The nanobody covered a patch of strands and loops on a DUF2914 domain-containing protein from Deferribacterales, a surface where aromatic rings and a proline lay among polar and charged groups. All structures and outcomes described here were model predictions, not experimental results.

Target sequence: MKKAFLVFLAVLLMTNLAHAQTKVSRIVVTTGIENKEPADNVSTVGGGMQDIYCFTEIQTDEYPTEITHIWIHEKNIEAEVKLFIGSPKWRTYSSKTISPDKTGEWKVEIYAQSGQLIDSVDFKVNEQ

Starting nanobody: EVQLVESGGGLVQAGGSLRLSCVASGIGYVLDFTAWYRQPPGNERDWVATIQDDNTNYADSVKGRFTVSRDNAKNTLYLQMNSLEPEDTATYYCWDLKERIWGQGTLVTVSS

Modelled complex:
Amino acid sequence: MKKAFLVFLAVLLMTNLAHAQTKVSRIVVTTGIENKEPADNVSTVGGGMQDIYCFTEIQTDEYPTEITHIWIHEKNIEAEVKLFIGSPKWRTYSSKTISPDKTGEWKVEIYAQSGQLIDSVDFKVNEQ
Amino acid sequence: EVQLVESGGGLVQAGGSLRLSCVASGIGYVLDFTAWYRQPPGNERDWVATIQDDNTNYADSVKGRFTVSRDNAKNTLYLQMNSLEPEDTATYYCWDLKERIWGQGTLVTVSS
Repeated sequence: MKKAFLVFLAVLLMTNLAHAQTKVSRIVVTTGIENKEPADNVSTVGGGMQDIYCFTEIQTDEYPTEITHIWIHEKNIEAEVKLFIGSPKWRTYSSKTISPDKTGEWKVEIYAQSGQLIDSVDFKVNEQ
Repeated sequence: EVQLVESGGGLVQAGGSLRLSCVASGIGYVLDFTAWYRQPPGNERDWVATIQDDNTNYADSVKGRFTVSRDNAKNTLYLQMNSLEPEDTATYYCWDLKERIWGQGTLVTVSS
């Protein structure tokens, strides 16, 4: 009994020390970036030609590294943007010019350098 | 095989200037997204600057004093360091995103 308890405790300590990862601490769809921060937080935007931004704040113990923003309209990939992550806490964003005919459901998926999906955000573009 | 070699480090008095170089080797290799990092004695490595094409970014601690640039004809990355302070003392490294490699580093010592 006592020997089994000590082995279990040692395994728990080993597994806790092995956790290294890249994660998204903030994700925001916004109509603009001001002073490296999102100007607003939107889930629905009106129609018409406009630039939309996906802001992400990344926390990582594996830097320098890279993430990818994949912009999806309905089921179609519209853009793939690779973004440098230079420090343990890093702000970055990508943008897309949304043409008037690209109404409906949009998504931005966030991938770590490993190819793992680490977050996503949806937004909708309304018809005028 | 691609290698990065930094040079231009040395001893300089506070208020002085240095220009560091990072030369990429390898037949047909062209630098793209690159960065400067520095490691102060006994500390972790810190990001200093990035460059890709005309797009540059700097850490707040060096903004206005350091300038990153690149000469594509020489496949060389530069870091112009002005108004040096003792806290700028570190080993400086260049880093290349495409190959995910580091140079060997060049030591900069800023004396008061």

Residues are numbered sequentially along each chain, not by an antibody scheme. At the start, the binder's F33 (CDR1), W47 (framework), T50 (CDR2) and W95 (CDR3) surrounded target F84, and W47 also met target W90. Binder Y37, W95 and W102 lay against target P64. Binder Y37 hydrogen-bonded to the backbone of target G86, as binder E44 did to target Y63. Binder R100 rested on target Q113, and binder K63 sat near the like charge of target K36.

Every change was made in the binder. Each mutant was built on and compared with the baseline, the best design up to that point.

## Mutant 1

T50->S, W95->F and R100->D altered a contact with target F84, a ring spanning target P64 and F84, and a contact with target Q113. Predicted affinity went sharply down, and the starting design remained the baseline. No reliable bound arrangement emerged. All three side chains had shrunk, which may have left the interface underfilled.

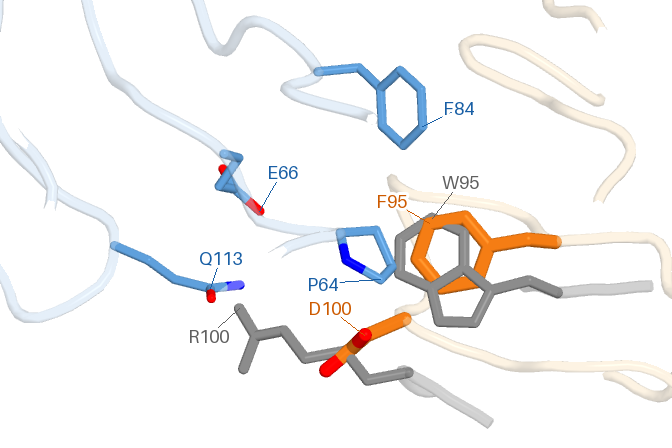
W95->F and R100->D are shown near target P64, E66, F84 and Q113, with old side chains gray, new ones orange and target residues blue. Here and below, any dashes link polar atoms that lie close in one sampled model; only those that persist from model to model count as bonds in the text.

## Mutant 2

F33->L replaced a ring touching target F84, and N57->D altered a CDR2 residue with no lasting target contact. The thing to know about this pair is that it strengthened the predicted interaction, so both changes entered the baseline. L33 still lay against F84, while D57 formed a salt bridge with target K36. An acid suits that lysine and may have offset the nearby binder K63, although neither change was tested alone.

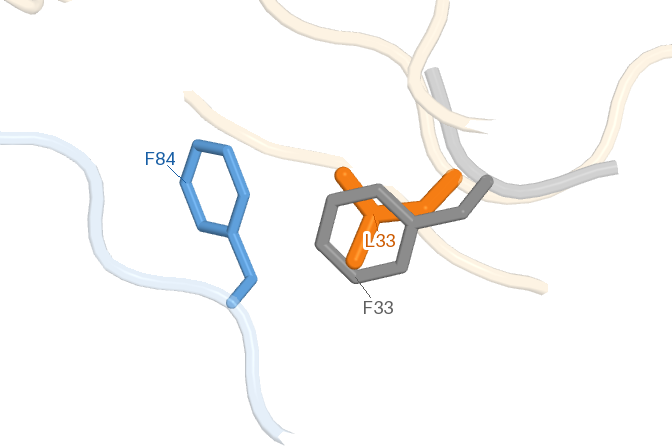
F33->L is shown beside target F84.

## Mutant 3

L97->Y and R100->L changed two CDR3 residues, one grazing target E66 and the other resting on target Q113. In the calculations, they appeared to compromise binding severely and were dropped. The binder could not be placed with confidence. Leucine offers no polar group to a glutamine, and tyrosine may have been too bulky, but either explanation was only an inference.

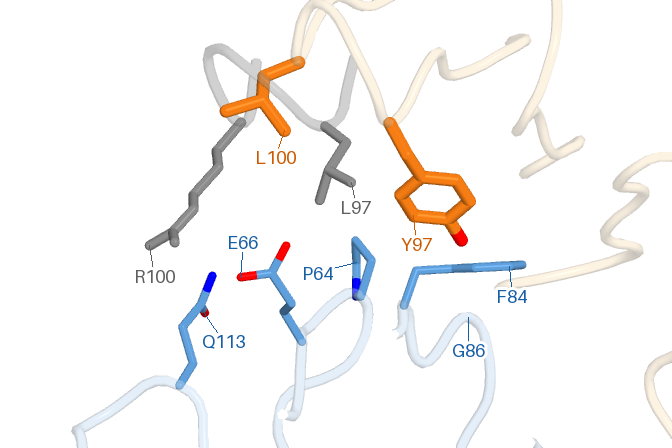
L97->Y and R100->L are shown with target P64, E66, F84, G86 and Q113.

## Mutant 4

L31->N altered a CDR1 residue with no steady target contact, and L97->N replaced the leucine grazing target E66. In this variant, the modelled interaction was roughly preserved, and the baseline stood. N31 made no steady contact either, but N97 hydrogen-bonded to E66. Binder T34 gained contact with target F84 as L33 and W95 lost theirs, so gains and losses may have cancelled.

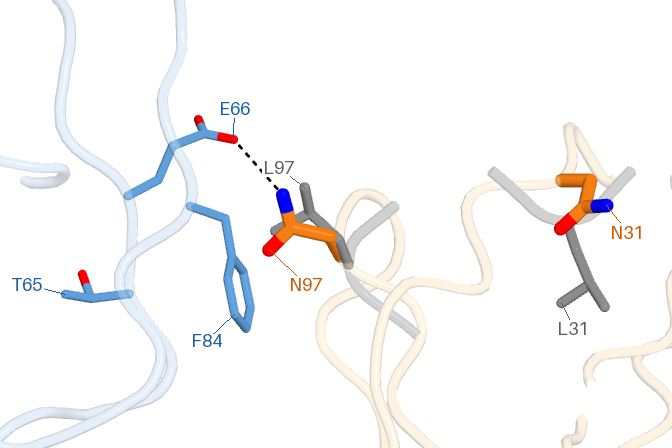
L97->N and L31->N are shown with target T65, E66 and F84.

## Mutant 5

T34->S in CDR1 and K98->E in CDR3 changed residues that had no persistent contact with the target. Computed affinity went down, and neither was kept. The new side chains also stayed clear of the target, while binder A35 met target F84 and binder L97 settled against target E66. These contacts did not explain the loss.

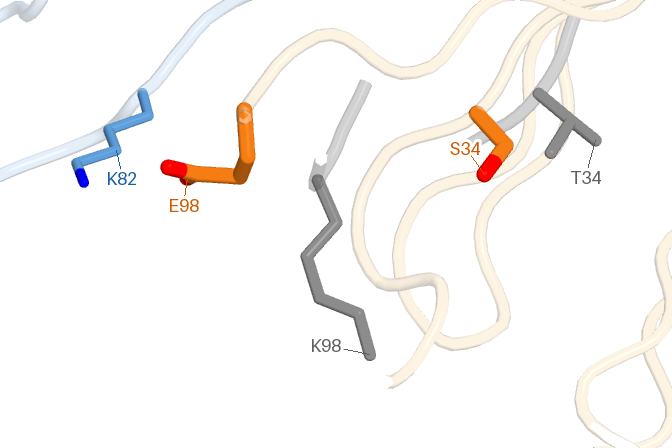
K98->E and T34->S are shown with target K82.

## Mutant 6

L33->I and T50->R changed two neighbours of target F84, while L97->K changed the residue brushing target E66. The main point about this set is that it greatly weakened the predicted interaction, leaving the baseline in place. No dependable complex was found. Lysine might in principle pair with E66, but a long, charged arginine was plausibly a poor substitute for a compact threonine beside F84.

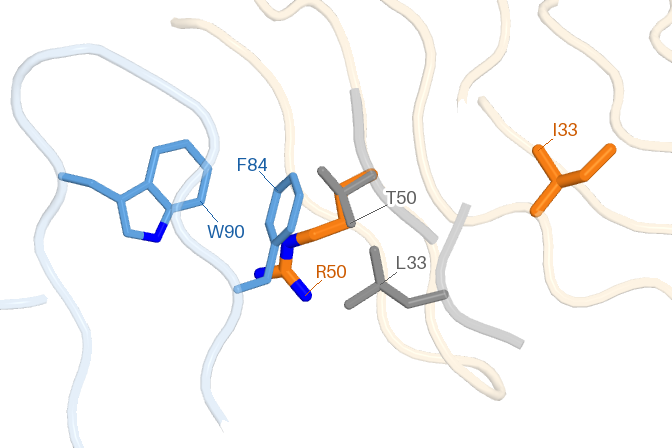
T50->R and L33->I are overlaid on the baseline pose, with target F84 and W90.

## Mutant 7

L33->F restored the original ring beside target F84, T50->R changed another F84 contact, and R100->L replaced the arginine on target Q113. According to the model, the combination appeared to damage binding badly, and it was discarded. Its position on the target was uncertain. The starting design had accommodated F33, so suspicion fell more on the two other changes.

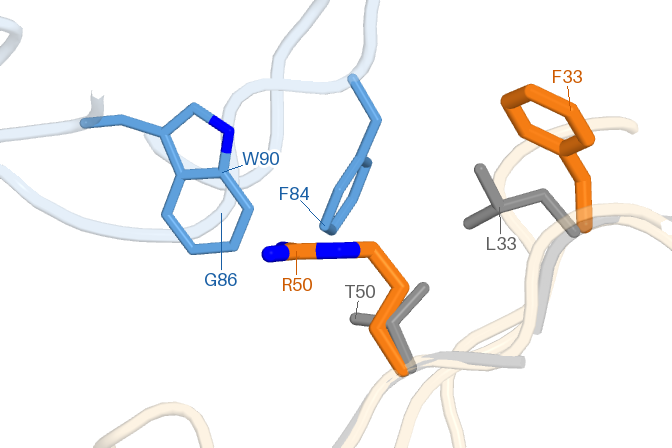
T50->R and L33->F are overlaid on the baseline pose, with target F84, G86 and W90.

## Mutant 8

L33->R, L97->D and R100->Y replaced residues that touched target F84, grazed target E66 and rested on target Q113, respectively. In this variant, the predicted interaction was greatly weakened, and the baseline was retained. No convincing binding geometry remained. Likely liabilities included a charge in the nonpolar cluster around F84 and an acid close to the acidic E66.

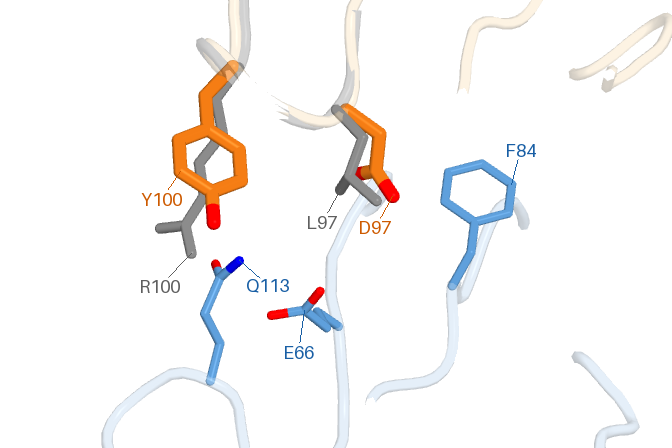
R100->Y and L97->D are overlaid on the baseline pose, with target E66, F84 and Q113.

## Mutant 9

W95->V removed the indole spanning target P64 and F84, and R100->V removed the arginine against target Q113. Predicted affinity fell steeply, so neither change was carried forward. The model could not settle on a complex. Short, branched valines probably lacked both the broad face of tryptophan and the reach of arginine.

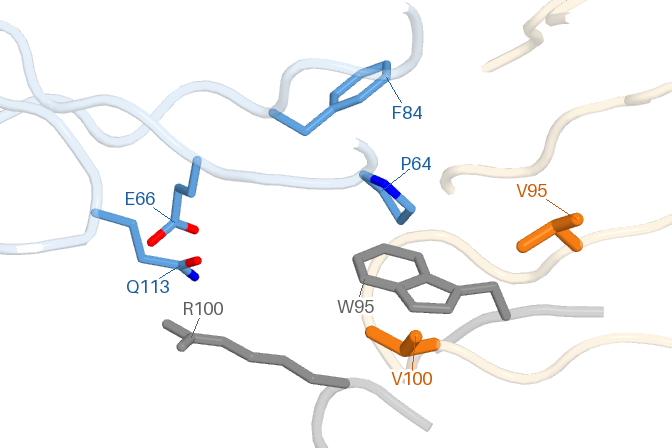
W95->V and R100->V are shown with target P64, E66, F84 and Q113.

## Mutant 10

L97->F changed the slight contact with target E66, and R100->K changed the contact with target Q113. What matters about this pair is that it weakened the computed interaction by a wide margin and was set aside. No trustworthy placement resulted. Keeping the positive charge at 100 was thus not enough here; the loss of arginine's flat guanidinium group, the added ring at 97, or both may have mattered.

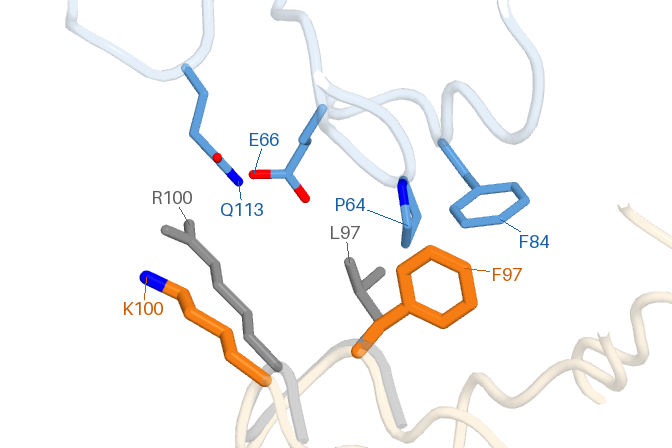
L97->F and R100->K are overlaid on the baseline pose, with target P64, E66, F84 and Q113.

## Mutant 11

L33->V, L97->T and R100->D shortened the residues meeting target F84, skimming target E66 and lying on target Q113. In the calculations, they appeared to compromise binding, and the baseline was unchanged. V33 still touched F84 and T97 still skimmed E66, but D100 made no steady contact. Losing Q113 was a plausible cost, though a bound arrangement evidently could survive without R100.

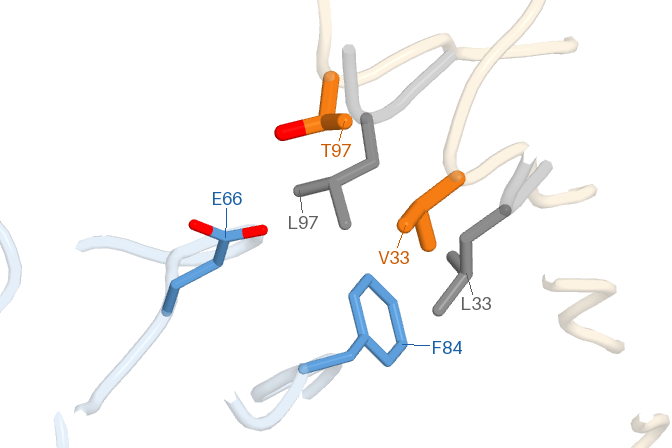
L33->V and L97->T are shown with target E66 and F84.

## Mutant 12

L33->I reshaped a contact with target F84, and D57->E lengthened the acid paired with target K36. In this variant, the predicted interaction was essentially preserved, and the baseline was not replaced. I33 kept the F84 contact, whereas E57 lost the salt bridge and only brushed target W90. Binder D32 formed a salt bridge with target K82, and binder A35 and L97 settled against target F84 and E66, respectively, perhaps compensating.

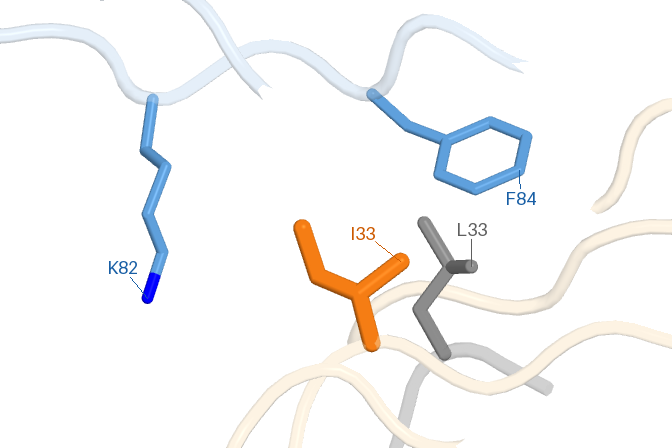
L33->I is shown with target K82 and F84.

## Mutant 13

L33->F, L97->W and R100->P changed the residues beside target F84, E66 and Q113, respectively. Modelled affinity went far down, and none was kept. The binder had no well-defined position. Proline may have distorted CDR3 while removing its reach to Q113, and tryptophan may have crowded position 97, where tyrosine and phenylalanine had also accompanied large losses.

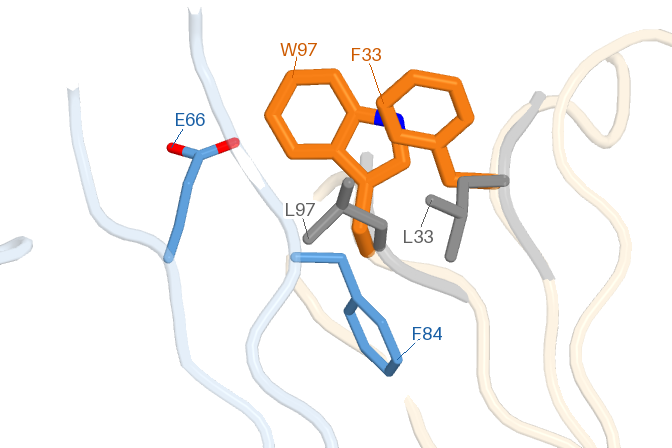
L33->F and L97->W are overlaid on the baseline pose, with target E66 and F84.

## Mutant 14

L33->K, D57->I and R100->Y replaced the contact with target F84, the salt bridge to target K36 and the contact with target Q113. The point to note is that together they drastically weakened the predicted interaction and were rejected. No reliable complex formed in the model. Isoleucine cannot pair with K36, and lysine probably suited the F84 cluster poorly, but their shares could not be separated from that of Y100.

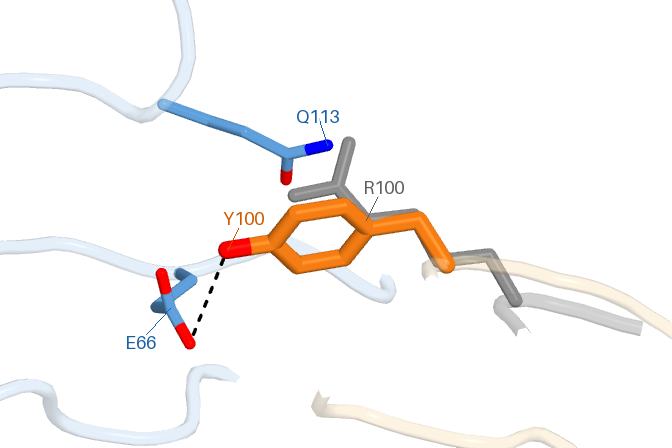
R100->Y is shown with target E66 and Q113.

## Mutant 15

T50->S, D57->E and W95->L changed a neighbour of target F84, the partner of target K36 and the ring across target P64 and F84. By the model's account, they appeared to compromise binding heavily, and the baseline held. The docking was uncertain. Since E57 had been tolerated in mutant 12, the smaller side chains at 50 and 95 were the likelier causes.

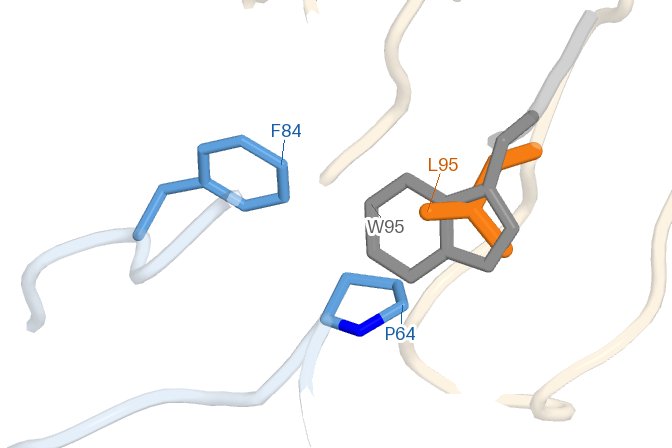
W95->L is shown with target P64 and F84.

## Mutant 16

L33->H, D57->T and R100->P altered the residues engaging target F84, K36 and Q113, respectively. In this variant, the computed interaction was much weakened, and the changes were abandoned. No credible placement was obtained. A more polar ring at 33, a neutral residue at 57 and a constrained backbone at 100 could each have contributed.

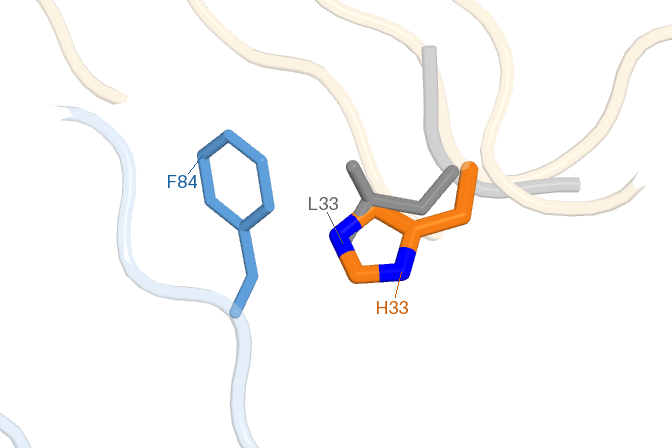
L33->H is overlaid on the baseline pose, with target F84.

## Mutant 17

L33->Y, T50->W and W95->I changed three residues around target F84, the last of which also touched target P64. Predicted affinity dropped sharply, and the baseline stayed. The model found no convincing fit. Large rings at 33 and 50 may have crowded F84, while isoleucine probably covered less of P64 than tryptophan had.

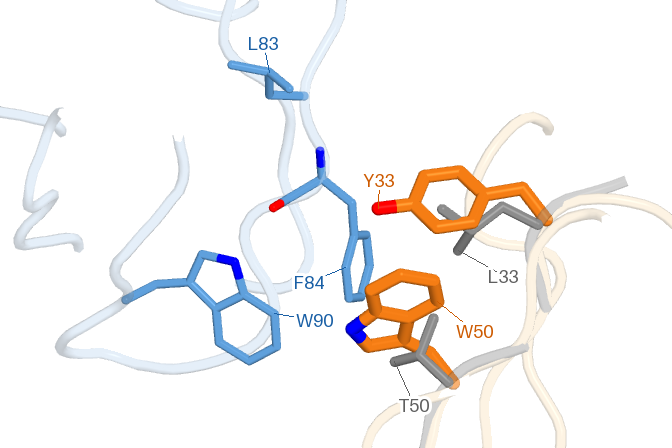
L33->Y and T50->W are overlaid on the baseline pose, with target L83, F84 and W90.

## Mutant 18

Y29->F and D32->G changed CDR1 residues without steady target contacts, and L97->N replaced the leucine grazing target E66. The thing to know about this trio is that it strengthened the predicted interaction and became the baseline. F29 and G32 made no steady contacts, but N97 now lay against target F84, which binder W95 no longer touched. Binder R100 traded its packing on target Q113 for a hydrogen bond. N97 had brought no net gain alongside N31 in mutant 4, so the CDR1 changes may have helped indirectly, perhaps through the flexibility of glycine.

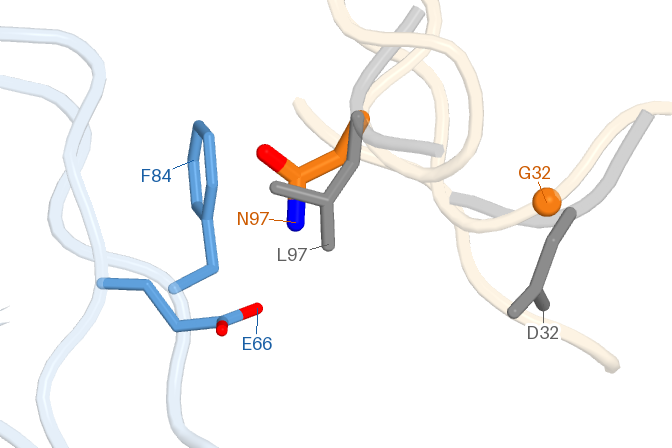
L97->N and D32->G are shown with target E66 and F84.

## The resulting design

Mutant 18 was the best design overall, carrying Y29->F, D32->G, F33->L, N57->D and L97->N. It was predicted to bind far better than the start, although its modelled interface was only moderately confident.

Final nanobody: EVQLVESGGGLVQAGGSLRLSCVASGIGFVLGLTAWYRQPPGNERDWVATIQDDNTDYADSVKGRFTVSRDNAKNTLYLQMNSLEPEDTATYYCWDNKERIWGQGTLVTVSS

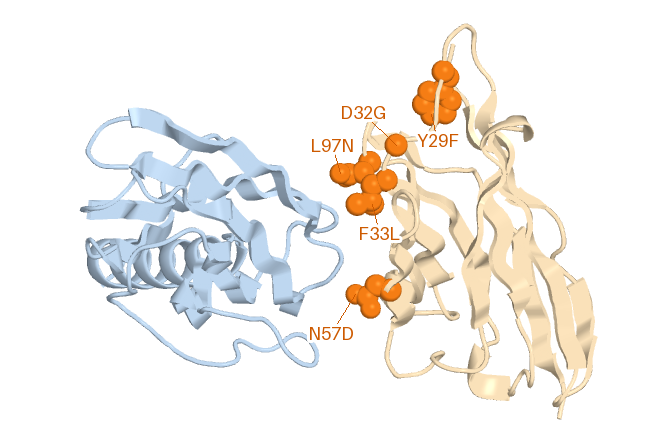
The whole final complex shows the target in pale blue, the binder in pale orange and side chains that differ from the start as orange spheres.

## What this target wanted

The predictions favored a close, uncharged fit around target F84, supplied by binder L33, T50 and N97. Isoleucine was also tolerated at 33. Elsewhere they favored aromatic surfaces: binder Y37, W95 and W102 on target P64, and binder W47 on target W90. Y37 also touched target Y63 and hydrogen-bonded to the backbone of target G86, while the backbone of binder R45 bonded to Y63. These framework residues were never varied.

Polar partners completed the site. Aspartate at binder 57 paired with target K36, which glutamate did not do, and arginine at 100 hydrogen-bonded to target Q113 and the backbone of P64. Binder K63 remained near K36, a possible repulsion that went untested.

The predictions argued against replacing T50, W95 or R100, since every mutant that did so fared worse. They also disfavored charged residues at 33 and aromatic or charged residues at 97. Because changes always came in groups, these warnings applied most firmly to the combinations tried.